Researcher: The target is a bacterial ribosomal subunit interface protein, or one domain of it: MDIRIQSLKFNADQKLIDFIEKKLSKLSRYYDEIQRVEVVLSLLPDHENKNVRIRVDMPGNDLVVERHSIKFEDALVDCADVLKDILVKYKEKRKEI

The starting nanobody is: QVQLQESGGGLVQAGGSLRLSCTTSGRTSSLYSLSWFRQAPGEEREFVGAINLRLGSTYYADSVKGRFTISRDNAKNTFYLQMNSLKTEDTAVYYCAAGKDAYYGLDEGYDYWGQGTQVTVSS

In silico complex, binder last:
Amino acid sequence: MDIRIQSLKFNADQKLIDFIEKKLSKLSRYYDEIQRVEVVLSLLPDHENKNVRIRVDMPGNDLVVERHSIKFEDALVDCADVLKDILVKYKEKRKEI
Amino acid sequence: QVQLQESGGGLVQAGGSLRLSCTTSGRTSSLYSLSWFRQAPGEEREFVGAINLRLGSTYYADSVKGRFTISRDNAKNTFYLQMNSLKTEDTAVYYCAAGKDAYYGLDEGYDYWGQGTQVTVSS
Repeated sequence: MDIRIQSLKFNADQKLIDFIEKKLSKLSRYYDEIQRVEVVLSLLPDHENKNVRIRVDMPGNDLVVERHSIKFEDALVDCADVLKDILVKYKEKRKEI
Repeated sequence: QVQLQESGGGLVQAGGSLRLSCTTSGRTSSLYSLSWFRQAPGEEREFVGAINLRLGSTYYADSVKGRFTISRDNAKNTFYLQMNSLKTEDTAVYYCAAGKDAYYGLDEGYDYWGQGTQVTVSS
């Protein structure tokens, strides 16, 4: 599983990058056909302005999650929780077919 | 409860344009995304595009990127799908769907669905 991290118009520190990689590396536990995970970090003009957009590439499909918060780490955890729930549902639907 | 209703479907020639509408009503304050899906006869439902209701950002399937545009009119509680440069393979029933989670692309996470509107693109 390949994890790519991009920050728009700012430099993300290594501690944040390591956190993202550690959290998202666990997604393969929920669905083992994930090919790539692309993370885009950005800053919005609002007060809860740390935005995380994640694209999960799978065979024949992709899934995009987007959340924002006061901190990137909190937005990332929110994205990971949503991805877990959706990937589990998607895996179970495919088993019933 | 949220209700969605599509309108604006019809017959159009290839290369033409059509604008679909999705009118929303009910408890919409908890929604995070609104998306368009389509389904041709004998095929699985396909993601077309989405708008994040909190951020206004949009996301489109590669097959429609650059040709389709999602917009909203807050005063009318209405979302639009502007479809340009239409192709015969765009022929399908188009659905709007709304969800409480901020994700796009898969139909499993959408809680509310419209009835669909037919779009037919002739050569």

What is the site like?

Modeller: A target strand from Asn61 to His68 lies beside a helical face bearing Val82, Ile86, Tyr90 and Lys93, mixing hydrophobic and charged side chains. Numbering is sequential along each chain, with no antibody scheme. All structures and binding outcomes here are computed, not measured. Our reference, the best design so far, begins as the starting nanobody, which has no reliable pose.

Researcher: Does changing the binder's tyrosine 32 to glycine and leucine 106 to phenylalanine tighten binding?

Modeller: No, predicted binding is essentially unchanged, so the reference stays. Phe106 in CDR3 rests against target Met58, Asn61, Leu63, Ile86 and Tyr90, while Gly32 in CDR1 makes no lasting contact. Reaching that largely hydrophobic patch brings no net gain here.

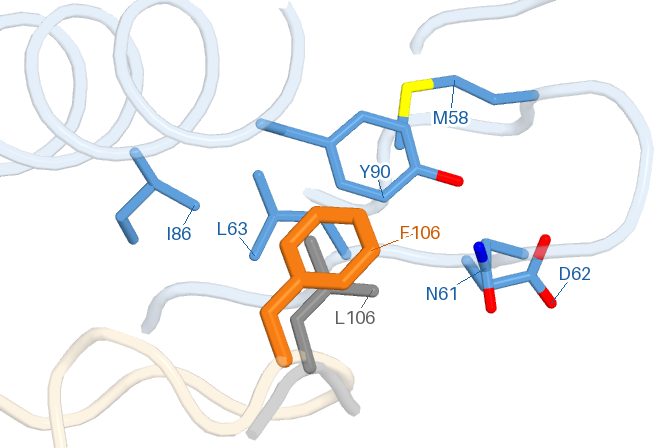
Leucine 106 to phenylalanine is shown with the old side chain gray, the new orange, and target residues including Met58, Leu63 and Tyr90 blue. Throughout, dashed lines are the polar contacts of just the one model drawn; the description keeps to bonds found in a majority of the models.

Researcher: Do threonine 58 to aspartate, tyrosine 59 to lysine and glycine 109 to tyrosine loosen the binder's hold?

Modeller: Yes, the predicted hold is reduced. CDR2 gains two charges and CDR3 a bulky ring, but neither design has a dependable pose to explain the loss.

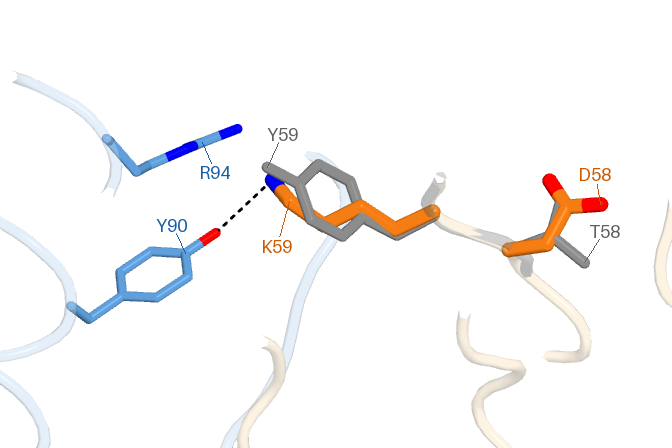
Tyrosine 59 to lysine and threonine 58 to aspartate appear near target Tyr90 and Arg94, with the old binder overlaid on the new pose.

Researcher: Is the effect of tyrosine 32 to valine, leucine 55 to threonine and tyrosine 59 to arginine positive, negative or null?

Modeller: Negative for predicted affinity. CDR1 and CDR2 each lose a ring, and position 55 becomes more polar, but uncertain placement leaves the cause open.

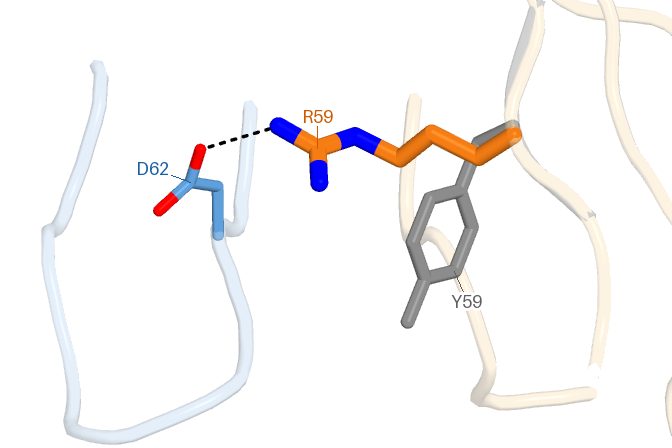
Tyrosine 59 to arginine appears near target Asp62, with the old binder overlaid on the new pose.

Researcher: Would you estimate that aspartate 107 to threonine with glutamate 108 to aspartate strengthens, weakens or preserves binding?

Modeller: Preserves it, by this estimate. CDR3 loses one acid and shortens another, still without a settled pose, and neither substitution is kept.

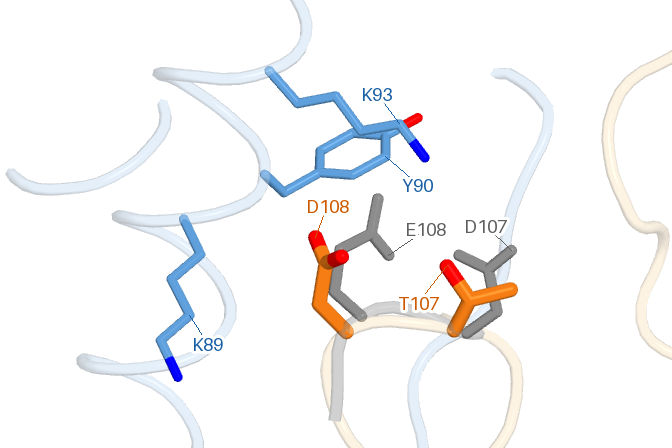
Aspartate 107 to threonine and glutamate 108 to aspartate are drawn with target Lys89, Tyr90 and Lys93.

Researcher: Does the design with asparagine 52 to aspartate and tyrosine 103 to tryptophan bind more tightly?

Modeller: No, modelled binding is weaker. It adds an acid to CDR2 and enlarges a CDR3 ring, with no trustworthy contacts to show which matters.

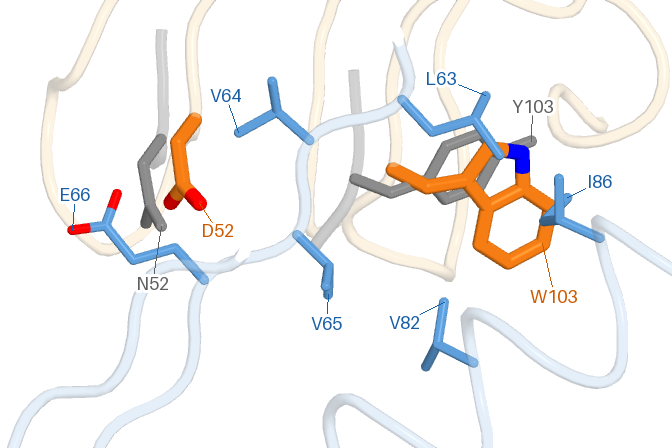
Asparagine 52 to aspartate and tyrosine 103 to tryptophan appear with target Leu63, Glu66 and Ile86.

Researcher: Do threonine 58 to tyrosine, alanine 102 to arginine and leucine 106 to isoleucine reduce the hold?

Modeller: No, the computed hold is about the same, and the reference stands. The binder's Tyr58 makes a backbone hydrogen bond to target Arg53. Its Ile106 meets target Asn61, Leu63, Ile86 and Tyr90 and pairs backbones with Asp62. However, binder Arg102 sits near target Arg67, where repulsion may offset those contacts.

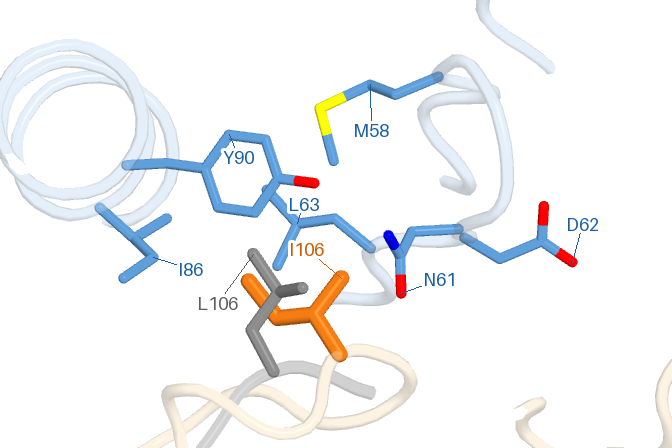
Leucine 106 to isoleucine is shown with target Asp62, Leu63, Ile86 and Tyr90.

Researcher: What is the effect on affinity of asparagine 52 to tyrosine and glycine 105 to proline?

Modeller: Negative, in the prediction. Tyrosine adds bulk to CDR2 and proline restricts the CDR3 backbone, though without a credible pose neither can be blamed.

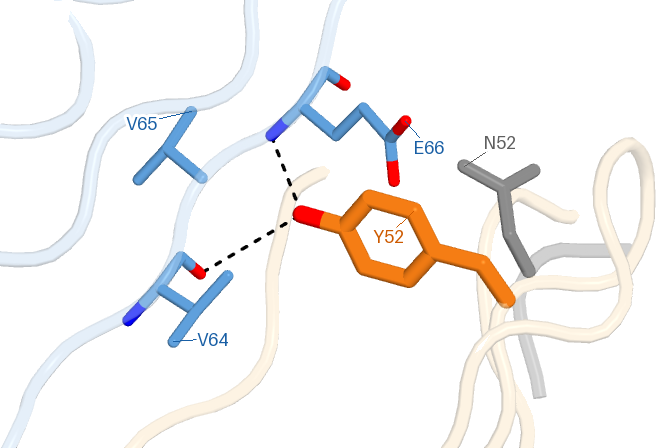
Asparagine 52 to tyrosine appears beside target Val64, Val65 and Glu66.

Researcher: What is your estimate for threonine 58 to isoleucine with tyrosine 103 to tryptophan?

Modeller: Binding is expected to be preserved. The added hydrophobic surface yields no definite pose, and the starting nanobody remains the reference.

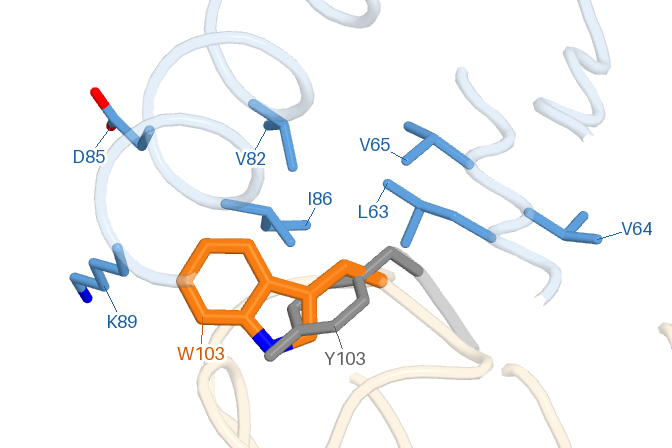
Tyrosine 103 to tryptophan is drawn with target Leu63, Val82 and Ile86.

Researcher: Do alanine 102 to methionine, tyrosine 104 to phenylalanine and glutamate 108 to valine tighten binding?

Modeller: Yes, predicted binding is tighter, and this becomes the reference. CDR3 now has a defined position. Its Met102 lies against target Glu66 and Arg67, and its Phe104 touches target Val64 and forms a backbone hydrogen bond with it, as neighbouring strands do. Binder Val108 meets Ile86, Tyr90 and Lys93 on the target helix. Valine plausibly suits their nonpolar surfaces better than glutamate, but the substitutions share the credit.

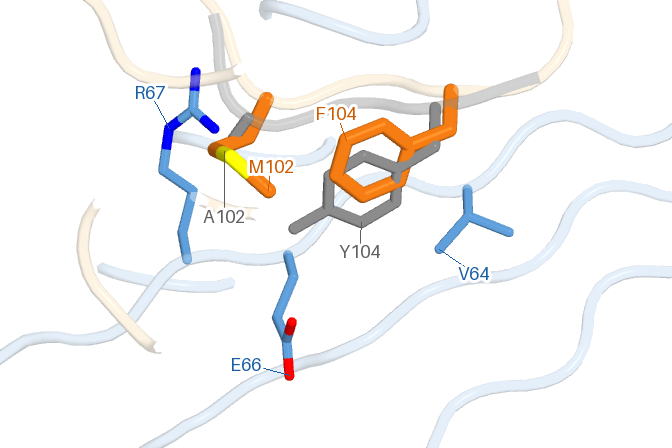
Alanine 102 to methionine and tyrosine 104 to phenylalanine appear with target Val64, Glu66 and Arg67.

Researcher: Do asparagine 52 to proline, leucine 55 to glutamine and valine 108 to isoleucine loosen the hold?

Modeller: Yes, the modelled hold is reduced, and the pose becomes uncertain. In the reference, binder Asn52 hydrogen-bonds to target Glu66, and binder Leu55 leans on target Glu66 and His68. Proline cannot donate that bond and glutamine is more polar than leucine, although the extra bulk at 108 could also contribute.

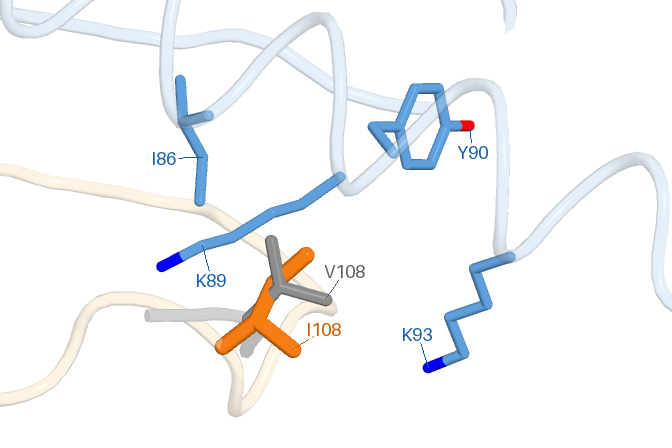
Valine 108 to isoleucine is shown with target Ile86, Lys89, Tyr90 and Lys93.

Researcher: Is asparagine 52 to valine with glycine 105 to glutamate positive, negative or null?

Modeller: Strongly negative for predicted affinity, with no reliable pose. Valine cannot replace the side-chain hydrogen bond to target Glu66. Binder Gly105 only grazes target Asn61 and Asp62, so glutamate there might crowd the loop or repel that aspartate.

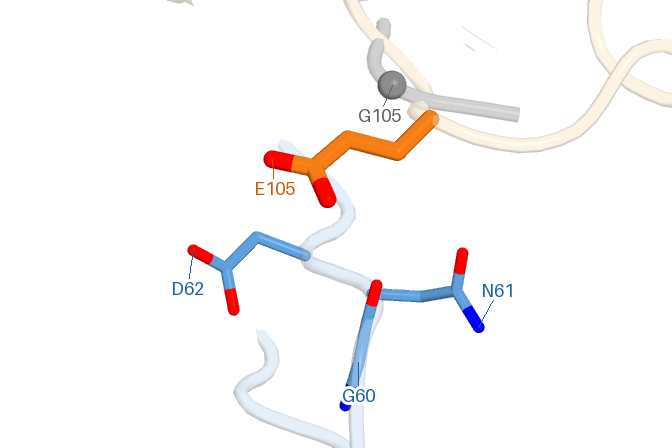
Glycine 105 to glutamate appears beside target Gly60, Asn61 and Asp62.

Researcher: Would tyrosine 32 to tryptophan, methionine 102 to valine and glycine 109 to glutamine strengthen, weaken or preserve binding?

Modeller: Weaken it, by this estimate. The reference's Tyr32 just brushes target Arg67, as its Gly109 does target Ile86 and Lys89. Larger residues may not fit there, and valine may lack methionine's reach across target Glu66 and Arg67. The new placement is too doubtful to tell.

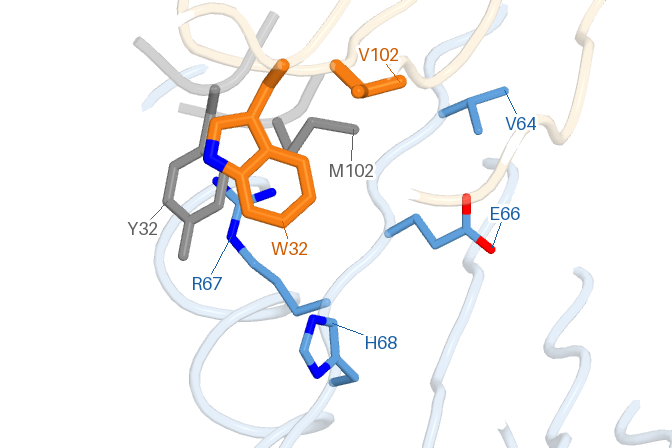
Methionine 102 to valine and tyrosine 32 to tryptophan are drawn with target Glu66, Arg67 and His68.

Researcher: Is binding tighter with phenylalanine 104 to tyrosine, glycine 105 to leucine and valine 108 to aspartate?

Modeller: No, computed binding is weaker, and the pose is unresolved. Aspartate would put charge where valine covers target Ile86 and Tyr90. Replacing the flexible glycine might also disturb the adjacent backbone pairing with target Val64.

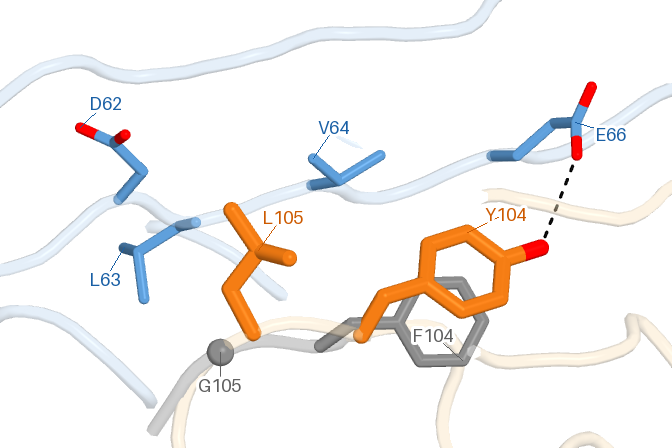
Phenylalanine 104 to tyrosine and glycine 105 to leucine appear with target Asp62, Leu63 and Val64.

Researcher: Do tyrosine 103 to glutamate and valine 108 to glutamate reduce the hold?

Modeller: Yes, the predicted hold falls sharply, and no clear pose remains. Binder Tyr103 covers target Leu63, Val82 and Ile86, and binder Val108 extends that coverage along the helix. Carboxylates are costly to strip of water, so they probably suit this hydrophobic surface poorly despite the nearby lysines.

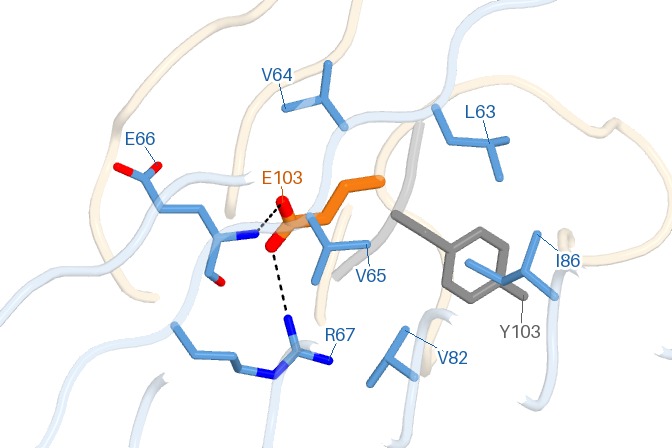
Tyrosine 103 to glutamate is shown with target Leu63, Val82 and Ile86.

Researcher: What effect do aspartate 101 to phenylalanine and tyrosine 103 to methionine have on affinity?

Modeller: A strongly positive one in the prediction, giving a new reference. Binder Asp101 forms a salt bridge with target Arg67 and touches Val82. Phenylalanine gives up that bridge but nestles among target Val65, Arg67, Asp78, Cys79 and Val82, spanning strand and helix. Met103 retains only target Ile86 from tyrosine's partners.

Elsewhere, binder Tyr32 gains a hydrogen bond to target His68, binder Leu55 reaches target Leu44, and binder Met102 pairs backbones with target Glu66. Burying the ring may outweigh the salt bridge, while slimmer methionine may let the loop settle, but neither effect is isolated.

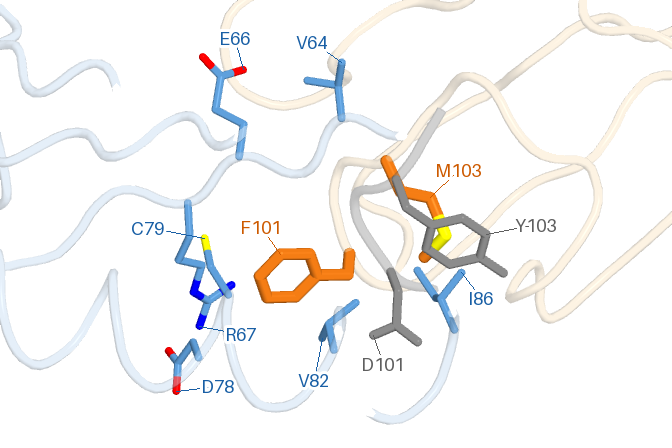
Aspartate 101 to phenylalanine and tyrosine 103 to methionine appear with target Arg67, Cys79, Val82 and Ile86.

Researcher: What do you estimate for phenylalanine 101 to tyrosine with leucine 106 to aspartate?

Modeller: Binding is expected to weaken greatly, leaving no dependable pose. The added hydroxyl may fit poorly near target Val65 and Cys79. Aspartate also puts a charge in place of leucine's contact with target Met58, Asn61, Leu63 and Tyr90. Either could be responsible.

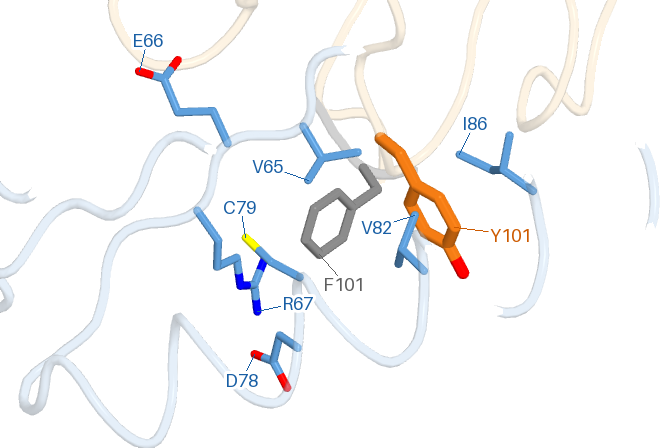
Phenylalanine 101 to tyrosine appears near target Val65, Cys79 and Val82, with the variant overlaid on the earlier pose.

Researcher: Do tyrosine 32 to arginine and glycine 99 to alanine tighten binding?

Modeller: Yes, modelled binding is tighter, and both enter the reference. The contacts do not explain it. Arg32 loses tyrosine's packing against target Arg67 and its hydrogen bond to His68, and brings a like charge near Arg67. Position 99 makes no steady contact before or after. Alanine might stiffen CDR3, but that is conjecture.

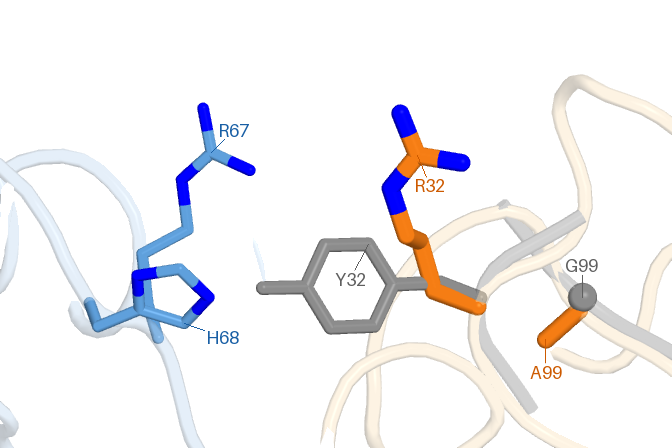
Tyrosine 32 to arginine and glycine 99 to alanine are drawn with target Arg67 and His68.

Researcher: Do methionine 103 to isoleucine and aspartate 107 to glutamine loosen the hold?

Modeller: Yes, the predicted hold is greatly reduced. Ile103 still meets target Ile86, but Gln107 only skims target Lys93, where aspartate forms a salt bridge. Binder Leu106 also loses target Met58. The missing bridge may matter in this pose, though the earlier design with threonine at 107, which lacks a settled pose, shows no penalty. Branched isoleucine could also shift the loop.

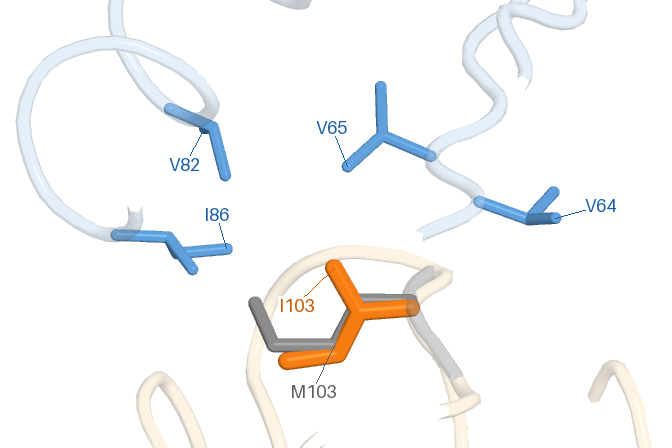
Methionine 103 to isoleucine is shown with target Val64, Val65, Val82 and Ile86.

Researcher: Which design is best overall?

Modeller: The one carrying Arg32, Ala99, Phe101, Met102, Met103, Phe104 and Val108. It has a confidently modelled interface and far better predicted binding than the start. Its sequence is: QVQLQESGGGLVQAGGSLRLSCTTSGRTSSLRSLSWFRQAPGEEREFVGAINLRLGSTYYADSVKGRFTISRDNAKNTFYLQMNSLKTEDTAVYYCAAAKFMMFGLDVGYDYWGQGTQVTVSS

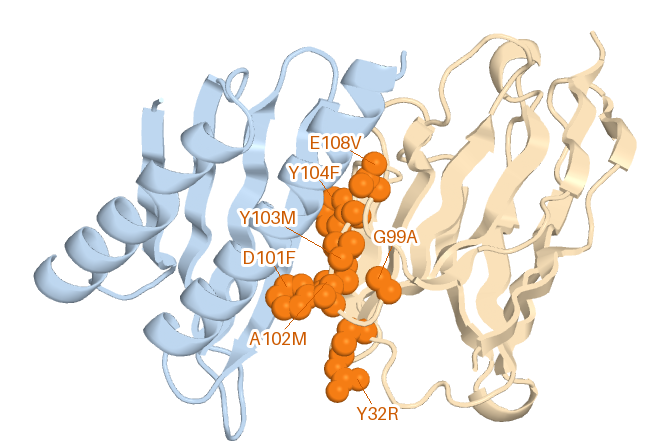
The whole final complex shows the target in pale blue and the binder in pale orange, with side chains that differ from the start as orange spheres.

Researcher: What does this target want from a binder?

Modeller: The predictions favor a hydrophobic CDR3 that pairs with the target strand and covers the neighbouring helix. Binder Met102 and Phe104 make backbone hydrogen bonds with target Glu66 and Val64. Phenylalanine at 101 spans strand and helix, methionine at 103 meets target Ile86, leucine at 106 covers target Met58 and Leu63, and a small nonpolar residue at 108 sits against target Ile86 and Tyr90.

Around that core, the favored design pairs binder Asn52 with target Glu66, binder Asp107 with target Lys93, and framework Glu44 with target Arg94, while binder Leu55 covers target Leu44 and His68. The predictions disfavor designs that put acids at binder positions 103, 106 or 108, replace Asn52 or Gly105, or give up the bridge from Asp107. Because the substitutions come in groups, each of those preferences remains an inference.